The target was the THUMP domain of the putative RNA methyltransferase slr0064 from Synechocystis sp.

Target sequence: LLYRINLWSRLIYRVLMPMATVKAFNAQDLYRSIKKIDWDEYFSPEQTLQINCTGKNPQLNHSHFTALQVKNAIVDQQRDRYQRRSSVDLEQPDIVINAHIHQNHCQLSLDS

Starting minibinder sequence: GDEEERAELLKQIDELKGKIFALVNQVQGQISYLEKRKAAGIDPAENERRIKSKKRQMDVVAIYLTAASETEDLKIKRALKIKAVKMLRNIIAQ

Modelled complex:
Amino acid sequence: LLYRINLWSRLIYRVLMPMATVKAFNAQDLYRSIKKIDWDEYFSPEQTLQINCTGKNPQLNHSHFTALQVKNAIVDQQRDRYQRRSSVDLEQPDIVINAHIHQNHCQLSLDS
Amino acid sequence: GDEEERAELLKQIDELKGKIFALVNQVQGQISYLEKRKAAGIDPAENERRIKSKKRQMDVVAIYLTAASETEDLKIKRALKIKAVKMLRNIIAQ
Repeated sequence: LLYRINLWSRLIYRVLMPMATVKAFNAQDLYRSIKKIDWDEYFSPEQTLQINCTGKNPQLNHSHFTALQVKNAIVDQQRDRYQRRSSVDLEQPDIVINAHIHQNHCQLSLDS
Repeated sequence: GDEEERAELLKQIDELKGKIFALVNQVQGQISYLEKRKAAGIDPAENERRIKSKKRQMDVVAIYLTAASETEDLKIKRALKIKAVKMLRNIIAQ
């Protein structure tokens, strides 16, 4: 029972926690919208980051580039505020942000 | 002096950022147009080839912009963004 609960605990904690939905008509709009979020409410520059992007629209149709815009908006806010930034860690990030593009919006979630 | 040079570099970097956004929007529009033509059955193999080519080139642009985001040397950051602009213009011309 203990081992079964531990496994289910891991599965349950990988649930996406919704954070915000923002306008995302194109790359510039996405960047500006993401940068308006106060990321200090969620994590600090000392924590590492990974951005996952899914979905697309006509002006955000390259997921790697879309993820780059989300990452840049976050780290640019950190630089503006602290003159330092989160590093990216693709293997064991402290914080995983999921960005789902649907029509002209981006749905942001924290992946625990 | 050095402060005036730094201010000018920051201004140029900000202008390049705006230009890069505009050029990216143009490339994405081209890709979207080609995707619509492919979905409509118009030259689907050729349009798929062009979409893949533009997306692969955008991967290279992303490498330059990632490096620009990581450096604190303003002269290097400007140089990387200038290269990204040139690459984006080449993609648009294709």

All structures and binding effects described here were inferred by computation, and none was observed experimentally.

## Step 1: F21P

The mutation F21P, in helix 1 of the binder, was predicted to be strongly deleterious. In the starting design, the phenylalanine ring lay against A27, Q28 and Y31 on a helix of the target. With proline, the binder could not be placed on the target with confidence, so there were no new contacts to interpret. Proline removes the aromatic surface and lacks the amide hydrogen needed for helical hydrogen bonding, and either change may have been responsible. The starting design remained the current lead.

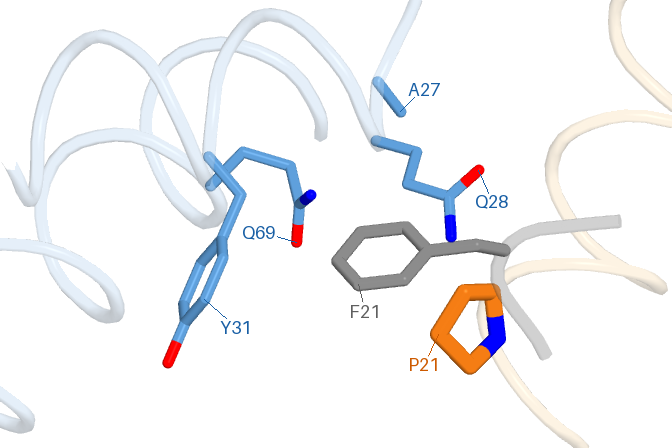
The binder's F21P mutation, with the old side chain in gray, the new one in orange, and target residues A27, Q28, Y31 and Q69 in blue. Dashes in these pictures mark polar contacts in a single prediction; the description keeps to bonds found in a majority of the models.

## Step 2: A62V

With A62V, in helix 2, predicted binding was much stronger. Alanine had touched only the target's F65, whereas valine reached both H64 and F65. Elsewhere, the binder's D59 gained a hydrogen bond to target H64, and its Q28 came to rest against target L60. A like-charge pairing between binder K17 and target K35 disappeared, although another arose between binder K55 and target K56. The added methyl groups probably filled space that alanine had left open against the target helix. The A62V variant became the current lead.

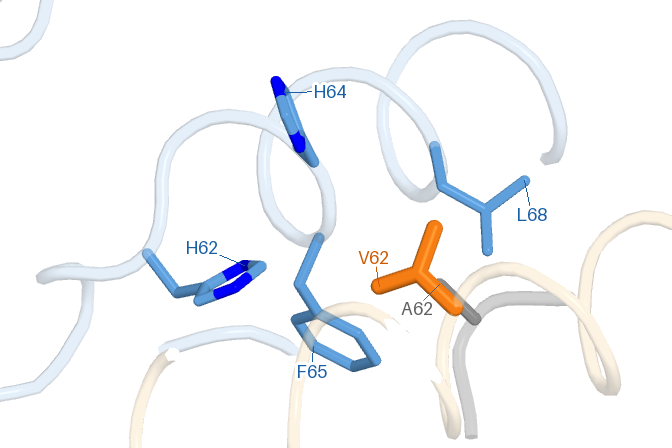
A62V on the binder, shown with target residues H62, H64, F65 and L68.

## Step 3: D59H

Adding D59H to helix 2 gave a variant that ranked worse than the current lead. Aspartate had formed hydrogen bonds with the target's H62 and H64. Histidine still bonded to H64 and also lay against it, but its hydrogen bond with H62 now involved the backbone. The binder's K55 lost its packing against target H62 and its bond to the backbone of target N61, and binder N25 lost a backbone hydrogen bond with target Q59. A compact carboxylate seemed to suit the target's histidines better than a ring that disturbed its neighbors. D59 was retained.

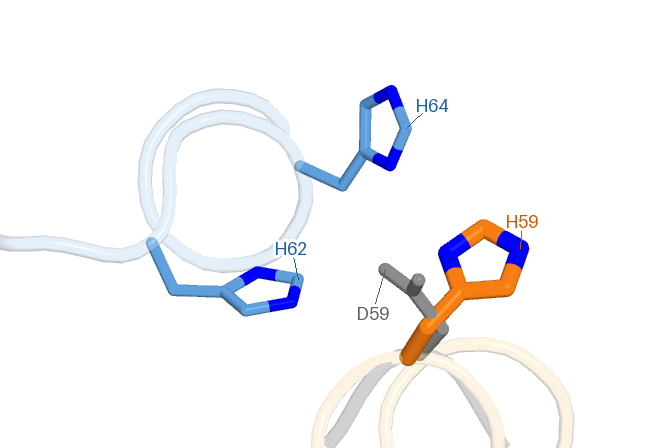
The binder's D59H mutation beside H62 and H64 of the target.

## Step 4: V62Y

V62Y placed an aromatic residue in helix 2, and predicted binding was much weaker. Tyrosine kept the contacts with target H64 and F65 and extended to L68. Helix 1, however, lost part of its hold on the adjacent target loop: binder Q28 left L60, binder I31 left N61, and binder N25 lost its backbone hydrogen bond with Q59. Taken with step 2, this suggested a space of limited size, underfilled by alanine and overfilled by tyrosine. The current lead kept its valine.

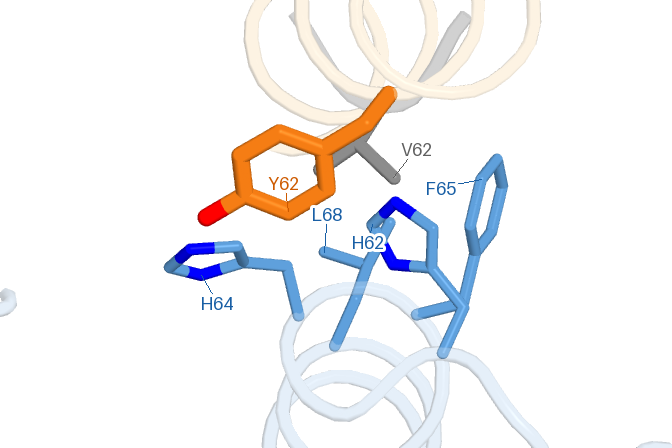
V62Y on the binder, with the target's H62, H64, F65 and L68.

## Step 5: I31Q

The helix 1 mutation I31Q ranked far worse than the current lead. Isoleucine had rested against N61 in the target loop, while glutamine only grazed it. The salt bridge from binder E35 to target K56 and the backbone hydrogen bond between binder N25 and target Q59 were also lost, and relief of the like-charge pairing between binder K55 and target K56 did not compensate. Although asparagine is polar, it appeared to be better supported here by a branched nonpolar side chain than by a flexible amide. The mutation was dropped.

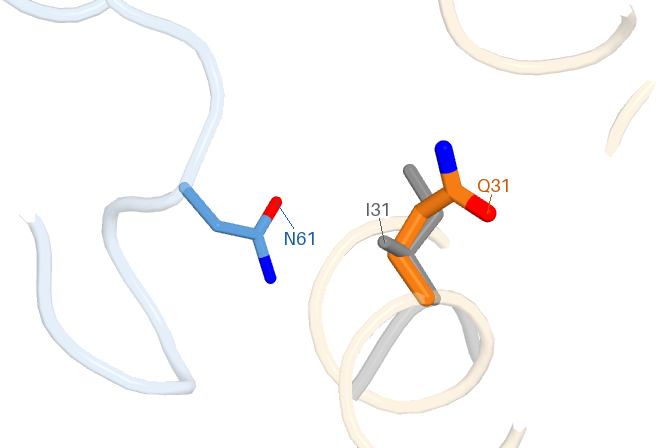
The binder's I31Q mutation next to target residue N61.

## Step 6: D59P

D59P, in helix 2, was predicted to be highly deleterious. The hydrogen bonds from aspartate to target H62 and H64 vanished, and proline made no consistent contact in their place. The binder's N25 and Q28 also lost interactions with the target loop from Q59 to N61, although its F21 gained contact with target Q69. As in step 3, removing the carboxylate seemed costly, and proline may have added a further penalty by distorting the helix. The current lead was unchanged.

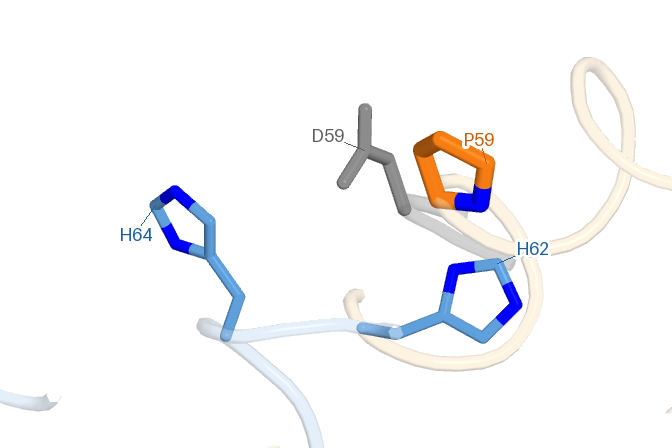
D59P on the binder, drawn with target histidines H62 and H64.

## Step 7: F21H

Exchanging one ring for another in helix 1, through F21H, made predicted binding much weaker. Histidine stayed against the target's Q28 and Y31 and formed a hydrogen bond to its Q69, but lost the contact phenylalanine had made with A27. The binder's L65 also reached target L68. The result suggested that this patch depended on broad hydrophobic coverage, which a smaller, more polar ring could not supply even with a new hydrogen bond. Phenylalanine was kept.

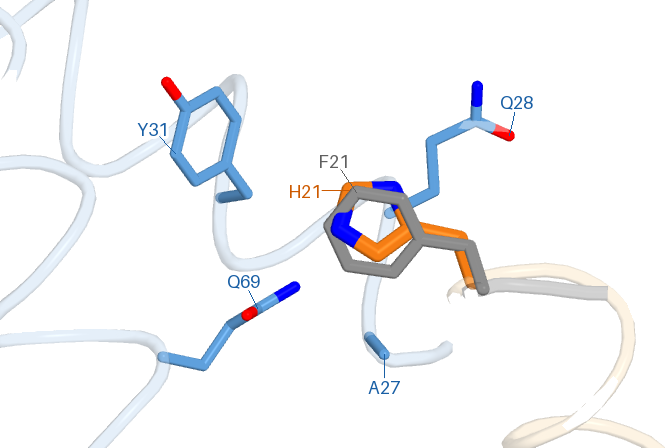
The binder's F21H mutation among target residues A27, Q28, Y31 and Q69.

## Step 8: S32V

The S32V variant, altered in helix 1, ranked worse. Serine and valine both lay against the target's P58, but the surrounding contacts differed. Binder I31 lost contact with target N61, binder E35 lost its salt bridge to target K56, and binder N25 lost its backbone hydrogen bond with target Q59, while binder F21 picked up target Q69. Valine is bulkier than serine and has no hydroxyl group, so it may have fitted less well against this largely polar loop. It was not carried forward.

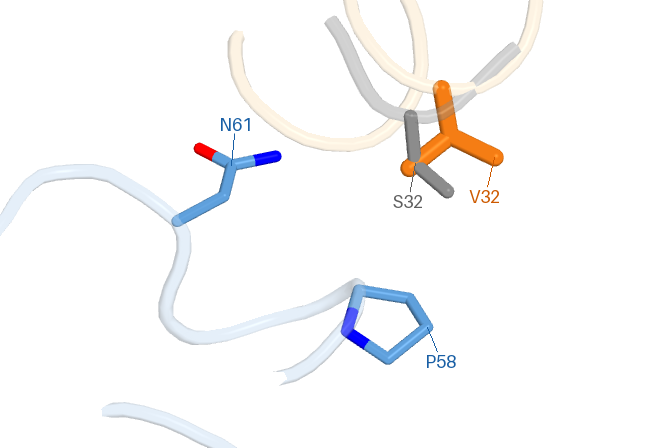
S32V on the binder, with P58 and N61 of the target.

## Step 9: Q28K

Q28K introduced a positive charge into helix 1 of the binder and was predicted to be strongly deleterious. The glutamine had lain along target Q59, L60 and N61, with hydrogen bonding to N61 that involved the backbone. The lysine variant yielded no reliable binding arrangement, so any explanation rested on the old contacts alone. An amide can both donate and accept hydrogen bonds, whereas the lysine side chain can only donate, which may have made it a poor partner for the loop. The current lead stood.

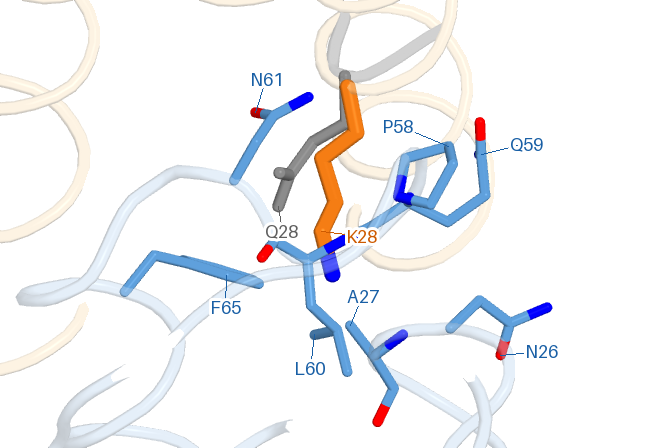
The binder's Q28K variant laid onto the earlier design's pose, with target residues including P58, Q59, L60 and N61.

## Step 10: N25L

N25L, also in helix 1, was predicted to be neutral. Asparagine had been hydrogen bonded to the target's Q59, and leucine packed against that residue instead. The binder's Q28 lost its hydrogen bond to the backbone of target N61. The new packing may have roughly balanced the lost polar interactions, suggesting that this position could accept either kind of chemistry. With no clear gain, the current lead kept N25.

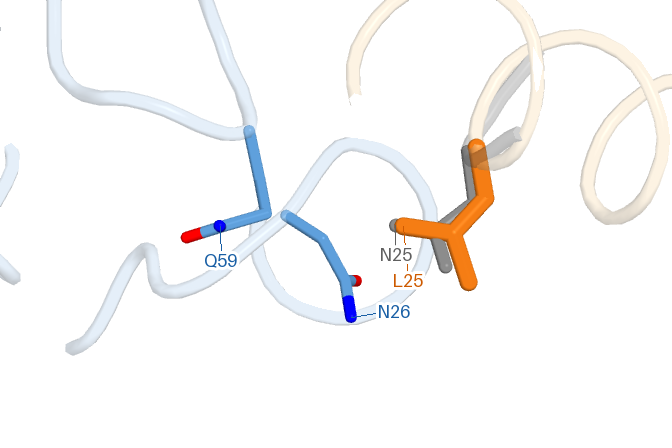
N25L on the binder, alongside target residues N26 and Q59.

## Step 11: L65F

With L65F in helix 2, the binder ranked far worse. Its leucine had contacted the target's F65, and the new phenylalanine contacted both that residue and target L68. Binder F21 also gained contact with target Q69, and no interaction was lost. The contacts therefore did not explain the result, although strain from accommodating a larger, rigid ring was one possibility. Leucine was retained.

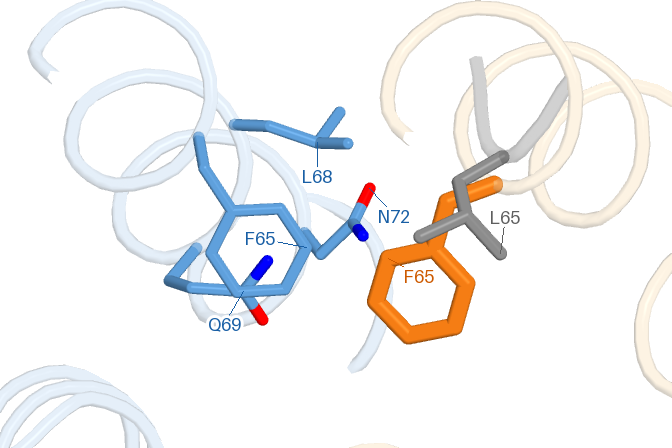
The binder's L65F mutation with F65, L68, Q69 and N72 of the target.

## Step 12: M58T

Predicted binding was weaker after M58T in helix 2. Methionine had spanned the target's H62 and F65, but threonine reached only H62. The binder's Q28 gained a hydrogen bond to target N61 while losing contact with L60, and binder N25 lost its backbone hydrogen bond with target Q59. A long, flexible side chain was probably needed to bridge the target's loop and the helix that followed it. The current lead kept methionine.

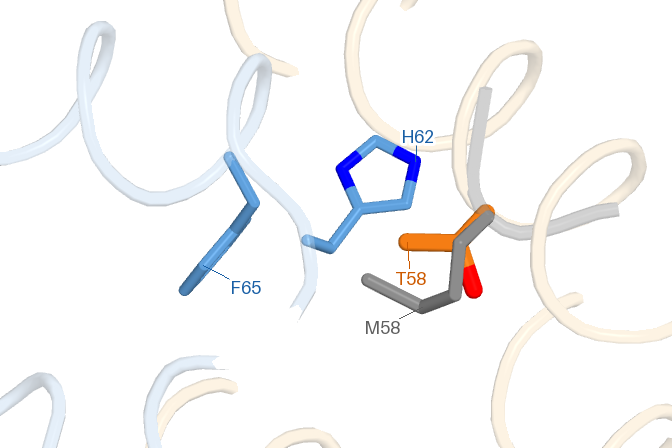
M58T on the binder, shown with target residues H62 and F65.

## Step 13: V24A

V24A shortened a side chain in helix 1 and was predicted to be beneficial. Alanine preserved the contact that valine had made with the target's F65. The binder's Q28 gave up its packing against target L60 and gained a hydrogen bond to the backbone of Q59, while binder L65 reached target L68. The smaller residue may have let the binder settle more comfortably around target F65, and alanine's greater helix propensity may also have helped. The variant carrying V24A+A62V became the current lead.

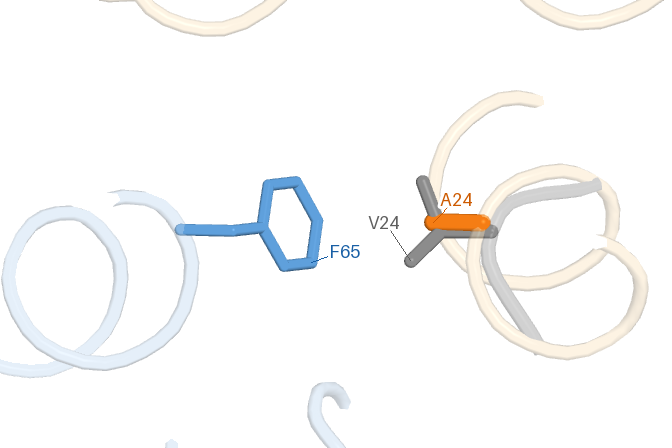
The binder's V24A mutation beside target residue F65.

## Step 14: F21T

F21T, in helix 1, ranked far worse than the current lead. Where phenylalanine had covered target A27, Q28 and Y31, threonine made only a glancing contact with Q28. Hydrogen bonds from binder N25 to target Q59, and from binder S32 to the backbone of target P58, disappeared as well. Proline, histidine and threonine had now all ranked poorly here, consistent with a need for a large hydrophobic side chain. The mutation was discarded.

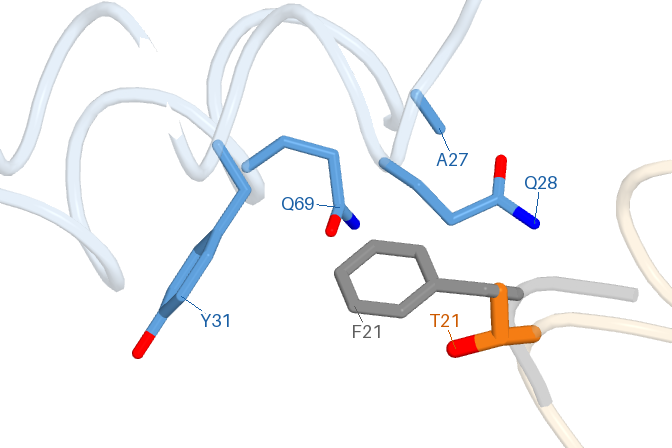
F21T on the binder, with the target's A27, Q28, Y31 and Q69.

## Step 15: E70H

E70H, near the end of helix 2, was predicted to be deleterious. Glutamate had made only marginal contact with the target's K71, R79 and R85, and histidine merely brushed R79 and R85. The binder's S69 gained a hydrogen bond to target R85. Even without a salt bridge, glutamate may have been attracted to this basic patch, an advantage that a mostly uncharged histidine would lose. The current lead did not change.

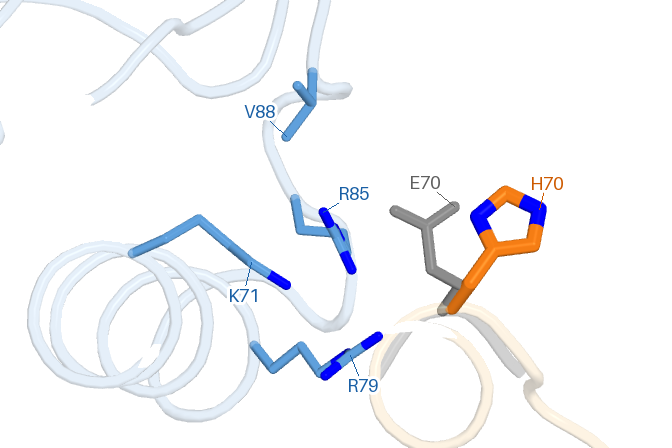
The binder's E70H mutation with target residues K71, R79, R85 and V88.

## Step 16: E70D

With E70D at the same helix 2 position, predicted binding was stronger. In place of glutamate's marginal contacts, aspartate formed salt bridges with the target's K71 and R85, although binder S69 lost a backbone hydrogen bond with R85. The shorter side chain apparently held the same negative charge in a more useful place. Together with step 15, this suggested that both charge and geometry mattered. E70D was carried forward.

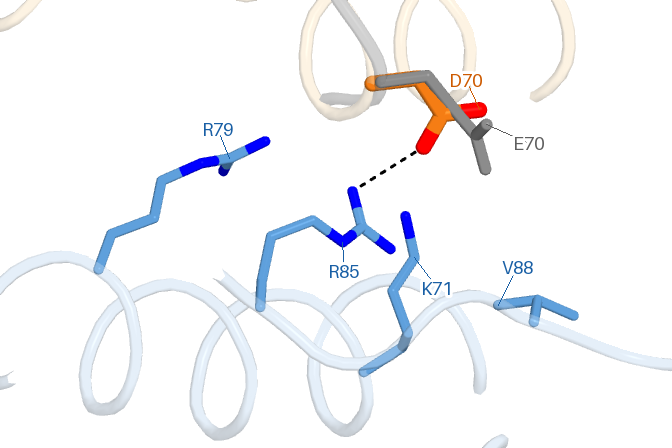
E70D on the binder, drawn with K71, R79, R85 and V88 of the target.

## The final design and the target's preferences

The best design overall carried V24A+A62V+E70D. It ranked far better than the starting design, and its interface was predicted with confidence.

Final sequence: GDEEERAELLKQIDELKGKIFALANQVQGQISYLEKRKAAGIDPAENERRIKSKKRQMDVVVIYLTAASDTEDLKIKRALKIKAVKMLRNIIAQ

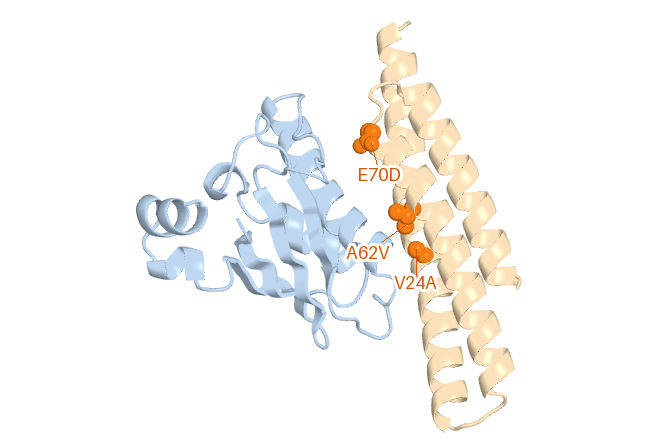
The whole final complex, with the target in pale blue, the binder in pale orange, and side chains that differ from the start as orange spheres.

The predictions favored nonpolar side chains of closely matched size against the target's helices. The binder's F21 covered target A27, Q28 and Y31. Around target F65, the preferred binder residues were a small alanine at 24, a long methionine at 58, a compact valine at 62 and a leucine at 65.

Along the target stretch from K56 to H64, the predictions favored a binder with glutamine at 28, nonpolar isoleucine at 31, small polar serine at 32 and aspartate at 59, while position 25 accepted asparagine or leucine. Aspartate at binder position 70 best complemented target K71 and R85. The binder's K17, E35, K55, S69 and E72 supplied further modelled polar contacts but were never varied.

The changes to avoid, according to the predictions, were proline at helical positions 21 and 59, smaller or more polar residues at 21 and 58, glutamine at 31, valine at 32, lysine at 28, and loss of the carboxylate at 59 or 70. Aromatic rings at 62 and 65 were also disfavored even though they touched more of the target, so fit appeared to matter more than added contact.